How does a small helical protein grip a surface that mixes positive charges, aromatic rings and exposed backbone? Charges need partners, rings offer flat surfaces to cover, and polar groups give up water only at a price. That was the problem posed by this site on a DUF72 domain-containing protein from Campylobacterota.

The target sequence: MIYIGTAGWSIPKEYAHLFPKEGTHLERYAHIFNITEINKTFYQLPRATTLQKWSKSTPDHFRFSVKLHRSFTHFHKLRSTENLHEFIERMQNLGDKWLALLIQLPPKLTFEAETATPFFSTLRSIYQGHIALEARNETWLEVKEVLQQFNISLVAADPPRFEGNNKPHFYTDLVYYRLHGSPKMYYSKYDEEFLKQIAKNIMRLKAKDTLVIFDNTASGAAIANAYELRQIIASLQSNESNR

The starting design, a 94-residue minibinder: SSSSFSSIRSPKVREIIREIERRIESFSPERQEFYRNHLKFIDQGEDPEEDDLAEYKNFLHQEKREREGDDDDDDDIDEVNKLVLRALREALKE

Predicted complex (target, then binder):
């Protein structure tokens, strides 16, 4: 299944015409896109009723990826699982629409088996869905076997922080792209040539689930890029069916 | 002696944090929790990186679009967010 969307569901005014005029921001967004990455969870744990509302107000086919709270990755640096059960239990209020957990690591956090292994073991004891890890340090590329043990896919992130970081070198049943914008991270709009190359790679890899999240939201480019990529993928899928 | 807080920041950064704490007193409990958690990261975390600043700015753009017209505290929130960004910038210099 191919899921294409943005970090969050904000709709810039210059692209509002692509969406219904009626409904909440999430309802309007979900008319066009089939996934969002919830980034608010990086900063704050939402109320159960809020999560239930997000789940109920979207179509049955809509899915959520959830960004793990920064306390686990950026404050404790994987050294504590305190409150991890609370986080996972709270996010279960998305129900069957919760597709993936994103773990984004800070650049200085290297792989250390004594810290990472207990963290991933505890996480897998309470969460069975997709896990994607966005490493910002190259040591994580060297431990694919450990990530495979816990059924964790590496995120293909653009722009890359190290060689290979923008390619799906290792994945489970999940391929997960995070496209932050290049050359100006969070701002730059991707051109058609770049989007066609991503689409070609998606169609070649044929992972069970592929997530493409545009995080170049600061200028509003993410919505336009996600919309364009969906059209390119739809065209490629139509051509395969007509063969 | 057991310190319940382990600030690693200069008096300049800690003064900005105290100003933020004063300003958020009138916010909802949920918003106060958001800012206090963020201030804990700034005050007690290891040195912030350019990534932390850039990611927070990107999140603020997203959040502002999502609360458009839905929150009476918009100007107060924007002013507090400016102080948080200033605290991060100053911490980066340390």
């Amino acid at each position: 299944m191919i899921y294409i969307g943005t970090a969050g569901w904000s709709i810039p005014k210059e692209y509002a015409h692509l969406f219904p005029k009626e409904g909440t921001h999430l309802e309007r967004y979900a008319h066009i896109f089939n996934i969002t990455e919830i980034n608010k969870t990086f900063y704050q744990l939402p109320r159960a009723t809020t999560l239930q509302k997000w789940s109920k107000s979207t179509p049955d086919h809509f899915r959520f990826s959830v960004k793990l709270h920064r306390s686990f990755t950026h404050f404790h640096k994987l050294r504590s699982t305190e409150n991890l059960h609370e986080f996972i239990e709270r996010m279960q209020n998305l129900g069957d629409k919760w597709l993936a957990l994103l773990i984004q690591l800070p650049p200085k956090l290297t792989f250390e088996a004594e810290t990472a292994t207990p963290f991933f073991s505890t996480l897998r004891s309470i969460y069975q869905g997709h896990i994607a890890l966005e490493a910002r340090n190259e040591t994580w590329l060297e431990v694919k076997e450990v990530l495979q043990q816990f059924n964790i896919s590496l995120v293909a992130a653009d722009p890359p922080r190290f060689e290979g970081n923008n390619k799906p070198h290792f994945y489970t049943d999940l391929v997960y792209y995070r496209l932050h914008g290049s050359p100006k991270m969070y701002y730059s709009k991707y051109d058609e040539e770049f989007l066609k190359q991503i689409a070609k790679n998606i169609m070649r890899l044929k992972a069970k689930d592929t997530l493409v999240i545009f995080d170049n939201t600061a200028s509003g480019a993410a919505i336009a890029n996600a919309y364009e990529l969906r059209q390119i993928i739809a065209s490629l899928q139509s051509n395969e069916s007509n063969r | 002696s057991s310190s319940s807080f382990s600030s690693i920041r200069s008096p300049k950064v800690r003064e900005i944090i105290r100003e933020i704490e004063r300003r958020i007193e009138s916010f909802s409990p949920e918003r106060q929790e958001f800012y206090r958690n963020h201030l804990k990261f700034i005050d007690q975390g290891e040195d912030p990186e350019e990534d932390d600043l850039a990611e927070y700015k990107n999140f603020l753009h997203q959040e502002k679009r999502e609360r458009e017209g839905d929150d009476d505290d918009d100007d107060d929130i924007d002013e507090v967010n400016k102080l948080v960004l200033r605290a991060l910038r100053e911490a980066l210099k340390e």

All structures here were computed, so take every effect on binding as a prediction rather than a measurement. Each trial made its swaps in the working design, the best so far, and was compared with it.

## Trial 1: E30Q+N58K

With E30Q+N58K, predicted affinity for the target fell. On binder helix 3, N58 had rested against target Y186 and hydrogen-bonded to target D215, T217 and the A218 backbone. Lysine traded that network for a salt bridge to D215. On helix 2, Q30 lost the backbone hydrogen bond to target Q44. Either swap could have been responsible, though lysine cannot both donate and accept hydrogen bonds as an amide does.

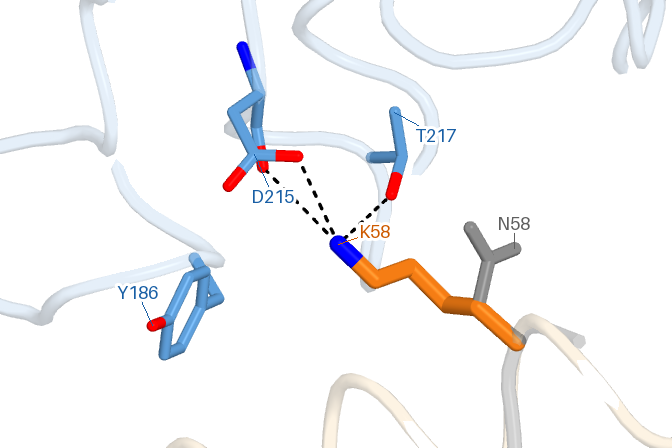
N58K beside target Y186, D215 and T217, with the old side chain gray and overlaid on the new pose, the new one orange and target residues blue. In every panel, a dashed line is a polar contact in that particular model; the text counts only contacts that most of the models share.

## Trial 2: Q62L

Within the binder, Q62L decreased the modelled affinity. Leucine on helix 3 still touched target T217 but could not keep glutamine's hydrogen bond to it, and binder E66 lost its bond to the target W9 backbone. Filling this polar spot was apparently not enough.

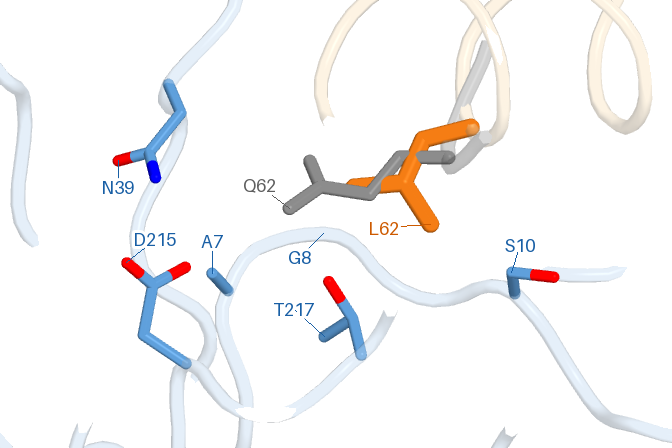
Q62L with target A7, S10, D215 and T217.

## Trial 3: E66Q+L88Y

The E66Q+L88Y variant likely engaged the target more strongly, and it became the working design. At the end of helix 3, Q66 kept glutamate's contacts with target W9 and S10 and added a backbone hydrogen bond to target H25. On helix 4, neither leucine nor tyrosine made a lasting target contact in this model. This trial alone could not divide the credit.

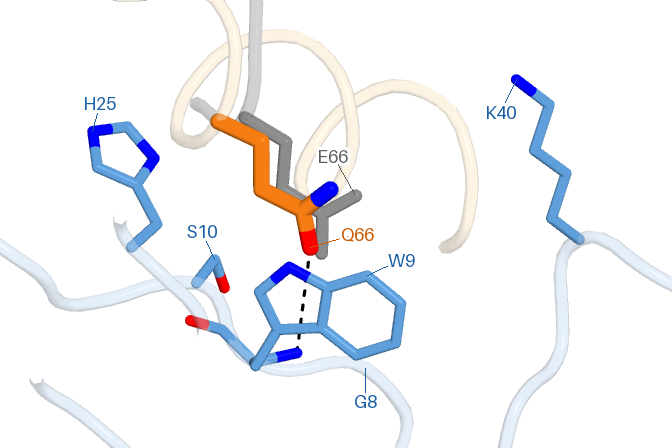
E66Q with target W9, S10 and H25.

## Trial 4: F34Y+D51R

F34Y+D51R left the binder's predicted hold about as it was, and neither swap was kept. On helix 2, Y34 lay against target Y43 and Q44 just as phenylalanine had. On helix 3, D51 had touched target P107 and paired with R161; arginine instead reached target M185 and brought positive charge near R136 and R161. New contacts elsewhere, including binder N37 with target R70, may have offset that repulsion.

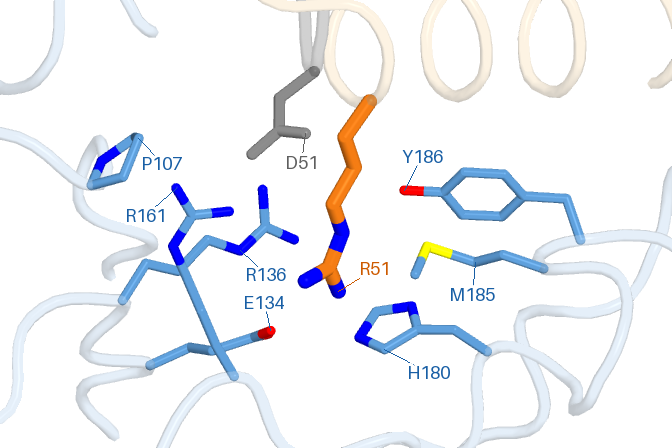
D51R with target P107, R136, R161 and M185.

## Trial 5: D52E

For D52E, expected binding was on par with the working design's, so we stayed with aspartate. The longer side chain on helix 3 turned a glancing touch of target H74 into real contact, while binder D47 lost its salt bridge to target K77. An extra contact did not guarantee a gain.

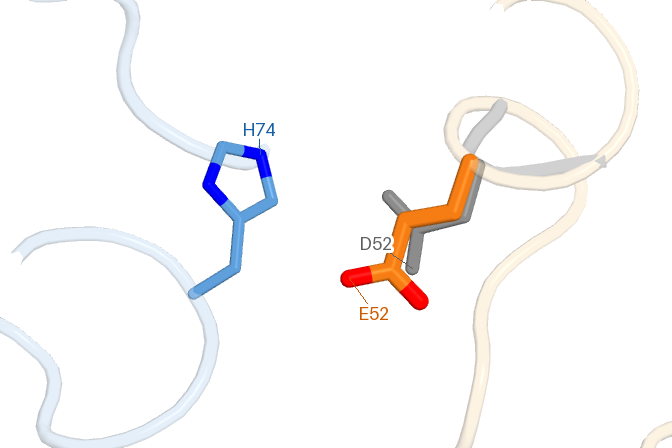
D52E beside target H74.

## Trial 6: H38Q

When H38Q was introduced, the computed verdict was improvement, and the swap was carried forward. Histidine on helix 2 had both leaned on target R70 and hydrogen-bonded to it; glutamine kept only the bond. Perhaps a flexible amide met the arginine more comfortably than a rigid ring, though the contacts did not settle why.

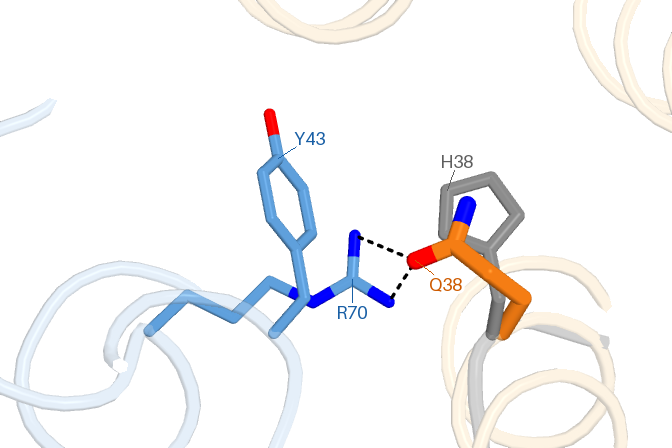
H38Q with target Y43 and R70.

## Trial 7: E30N

With E30N, affinity probably stayed put, and the working design stood. Asparagine preserved the backbone hydrogen bond to target Q44 and added another through its side chain. The binder's negative charge here seemed dispensable, which pointed toward N58K as the likelier cause in trial 1.

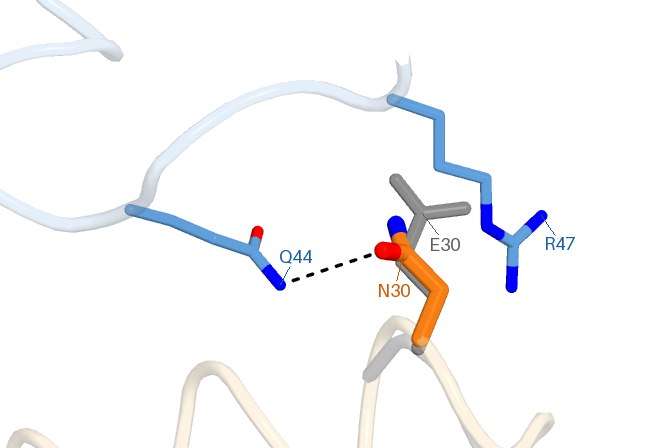
E30N with target Q44 and R47.

## Trial 8: E49F+A54G

Together, E49F+A54G lowered the binder's predicted affinity. In the loop before helix 3, E49 had lain along target P107 and K108, whereas phenylalanine found no stable partner. Glycine at 54 withdrew most of alanine's contact with target Y186 and may also have loosened the helix. The effects could not be separated.

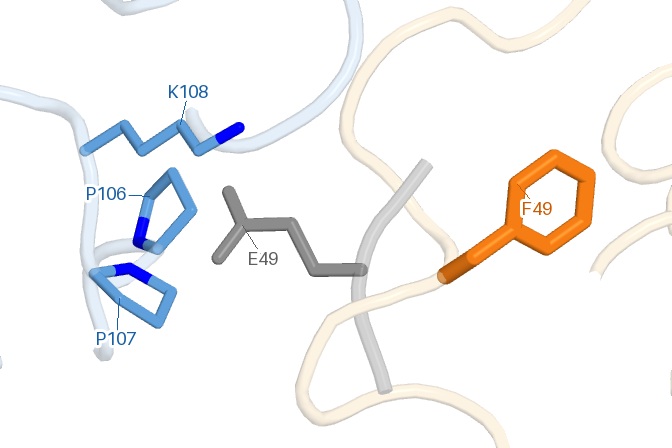
E49F with target P106, P107 and K108.

## Trial 9: E55R+N58D

The E55R+N58D variant's engagement with the target likely faded. On helix 3, E55 had hydrogen-bonded to target Q104 and paired with R136; arginine turned instead to target Y186 and D215. Of asparagine's network, D58 retained only the bond to target T217. Aspartate lacks the donor group and brings a like charge toward D215, a plausible cost, though either swap might have contributed.

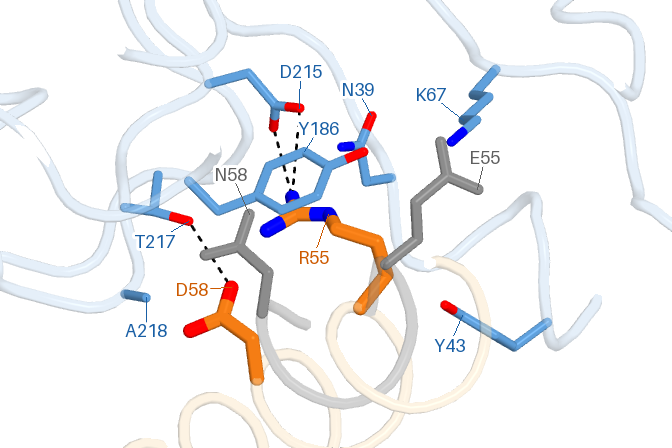
E55R+N58D with target Y186, D215, T217 and A218.

## Trial 10: Q38V+F41I

Q38V+F41I left the modelled hold far looser. Valine gave up the hydrogen bond to target R70, and isoleucine kept phenylalanine's contact with R70 but not with target H74. Both newcomers are branched near the backbone, and probably lacked the reach needed from helix 2. New salt bridges elsewhere did not compensate.

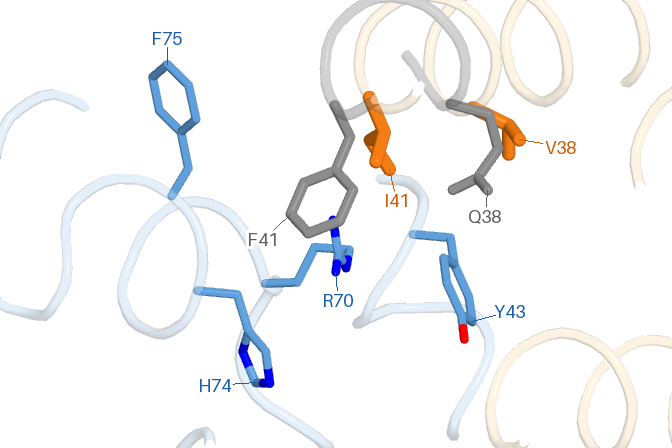
Q38V+F41I with target Y43, R70, H74 and F75.

## Trial 11: D70G

For D70G, we expected binding much like the working design's, and the swap was set aside. This binder loop aspartate had only grazed target H25, so glycine, which made no persistent contact, probably had little to lose.

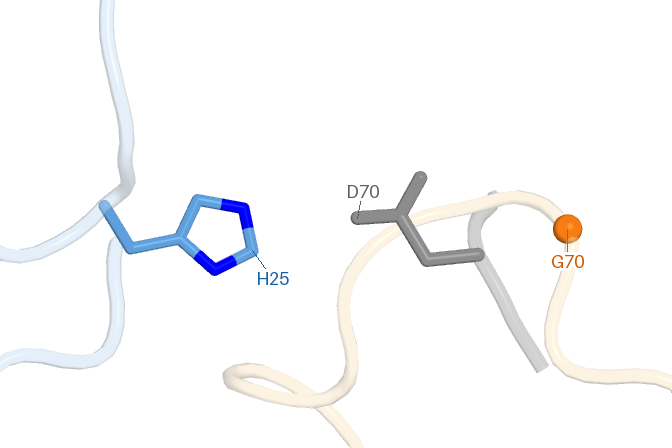
D70G near target H25.

## Trial 12: Q38Y

Introducing Q38Y brought a predicted impairment. Tyrosine lay against target Y43 and R70 but lost glutamine's hydrogen bond to R70. Histidine and glutamine had both made that bond, and valine had not, so this position seemed to reward a well-placed polar group over bulk.

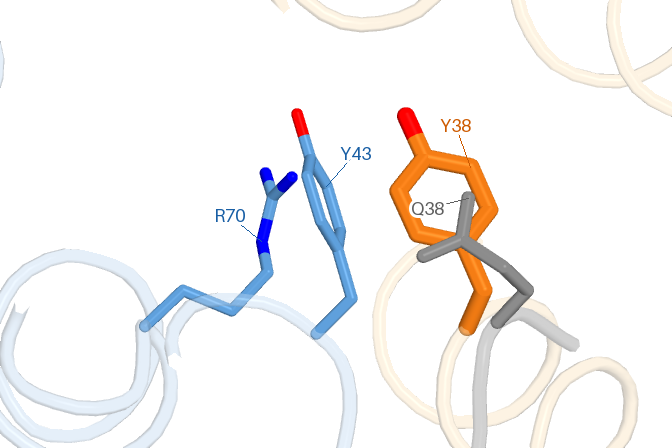
Q38Y with target Y43 and R70.

## Trial 13: R65F

With R65F, computed affinity held about level, and arginine stayed. From helix 3, it had touched target S10 and P12 and bonded to the backbone of T217 and A218. Phenylalanine kept only S10, while its backbone bonded to target H25. Fresh bonds from binder Q62 to target D215 and from binder E68 to H25 may have balanced the losses.

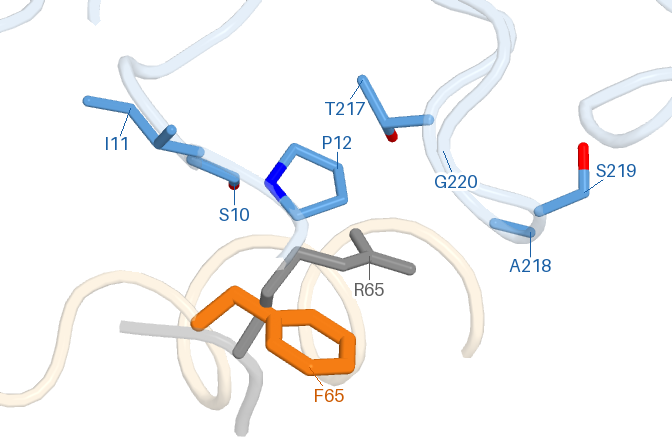
R65F with target S10, P12, T217 and A218.

## Trial 14: F41K

Within the binder, F41K sharply decreased predicted affinity. The ring had covered target R70 and H74; lysine held on to neither, and binder E30, F34 and Q38 lost contacts too. Replacing a broad nonpolar face with a positive charge near an arginine plausibly unseated much of helix 2. As with isoleucine, the H74 contact left with the ring.

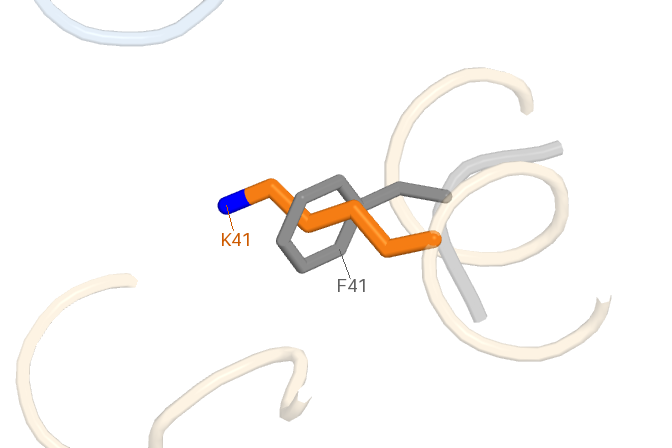
F41K with the old binder overlaid on the new pose and no target residue near enough to draw.

## Trial 15: N37E

The N37E variant's engagement likely intensified, and it became the working design. Asparagine on helix 2 had merely brushed target Y43 and R70. Glutamate hydrogen-bonded to target H69, and neighbouring binder Q38 gained a bond to the target Y43 backbone. Extra reach, and a negative charge near R70, may both have helped.

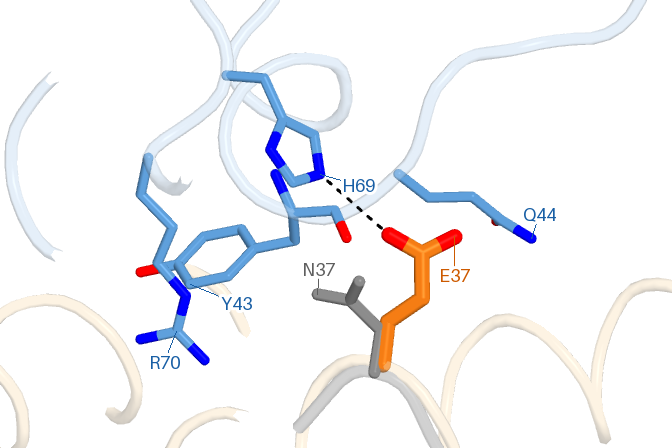
N37E with target Y43, H69 and R70.

## Trial 16: Q66E

Q66E left the predicted hold essentially unchanged, so Q66 remained. Glutamate still touched target W9 and S10 but lost the hydrogen bonds to them and to H25. Since undoing this swap cost so little, L88Y looked the likelier source of the gain in trial 3, although the binder had changed in between.

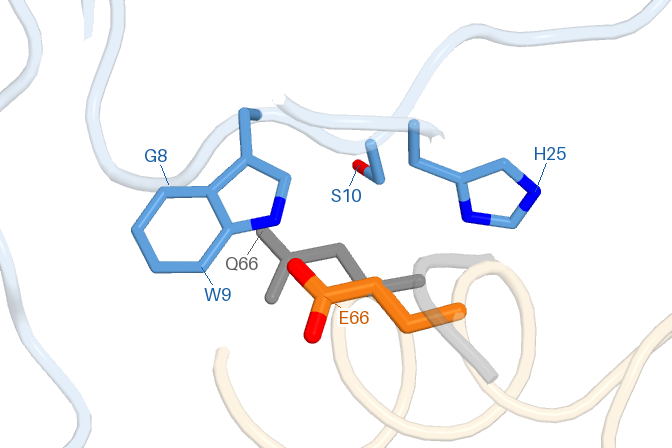
Q66E with target W9, S10 and H25.

## Trial 17: D51Y+F59M

For D51Y+F59M, expected binding was far weaker. Tyrosine abandoned aspartate's contact with target P107 and its salt bridges to R136 and R161. Further along helix 3, methionine kept phenylalanine's contact with target Y43 but lost N39 and K40. Losing D51 had been tolerated in trial 4, which cast suspicion on F59M, but neither swap was tested alone.

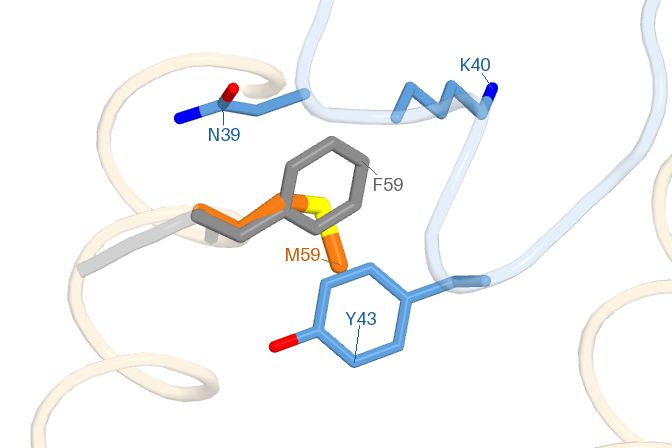
F59M with target N39, K40 and Y43.

## Trial 18: Y88S

When Y88S was introduced, the modelled verdict was severe impairment. In the working design, Y88 now reached from helix 4 to hydrogen-bond with target R70. Serine made no target contact, and binder E30 and F34 lost their grip on target Q44. The tyrosine may therefore have braced helix 2 as well as supplying its own bond.

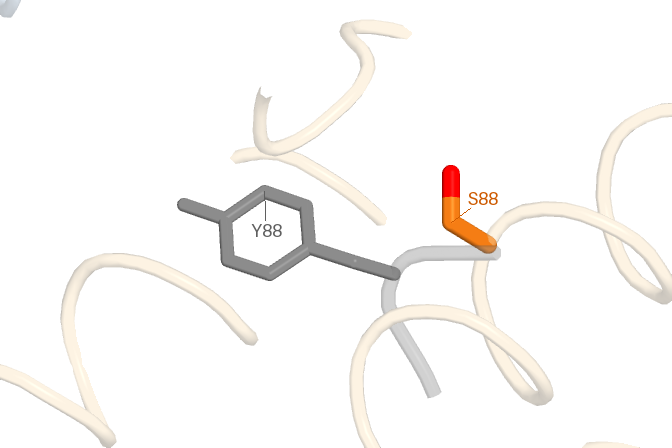
Y88S with the old binder overlaid on the new pose and no target residue within drawing range.

## What this target wanted

The best design came from trial 15 and carried N37E+H38Q+E66Q+L88Y. It was predicted to bind far better than the starting design, with a confidently modelled interface.

Its sequence: SSSSFSSIRSPKVREIIREIERRIESFSPERQEFYREQLKFIDQGEDPEEDDLAEYKNFLHQEKRQREGDDDDDDDIDEVNKLVLRAYREALKE

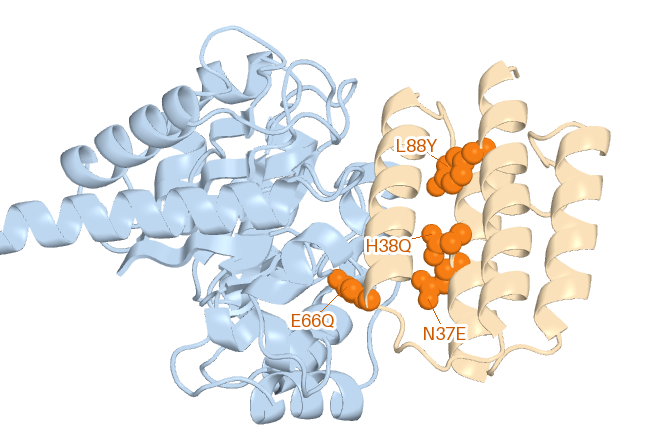
The final complex, with the target pale blue, the binder pale orange and side chains that differ from the start as orange spheres.

Around target H69, R70 and H74, the predictions favored an aromatic ring at binder position 41, glutamate at 37, glutamine at 38 and tyrosine at 88. On helix 3, they favored a hydrogen-bonding amide at 62, beside target T217. With less certainty, because those swaps came in pairs, they also favored N58 at target D215, E55 facing R136 and F59 against Y43. Acidic D51 complemented the target's arginines, though it was not shown to be essential.

Binder positions 30, 52, 65, 66 and 70 tolerated the single swaps tried. What the predictions argued against was lysine at 41, a small residue at 88, and trading the hydrogen bonds at 38 or 62 for mere bulk.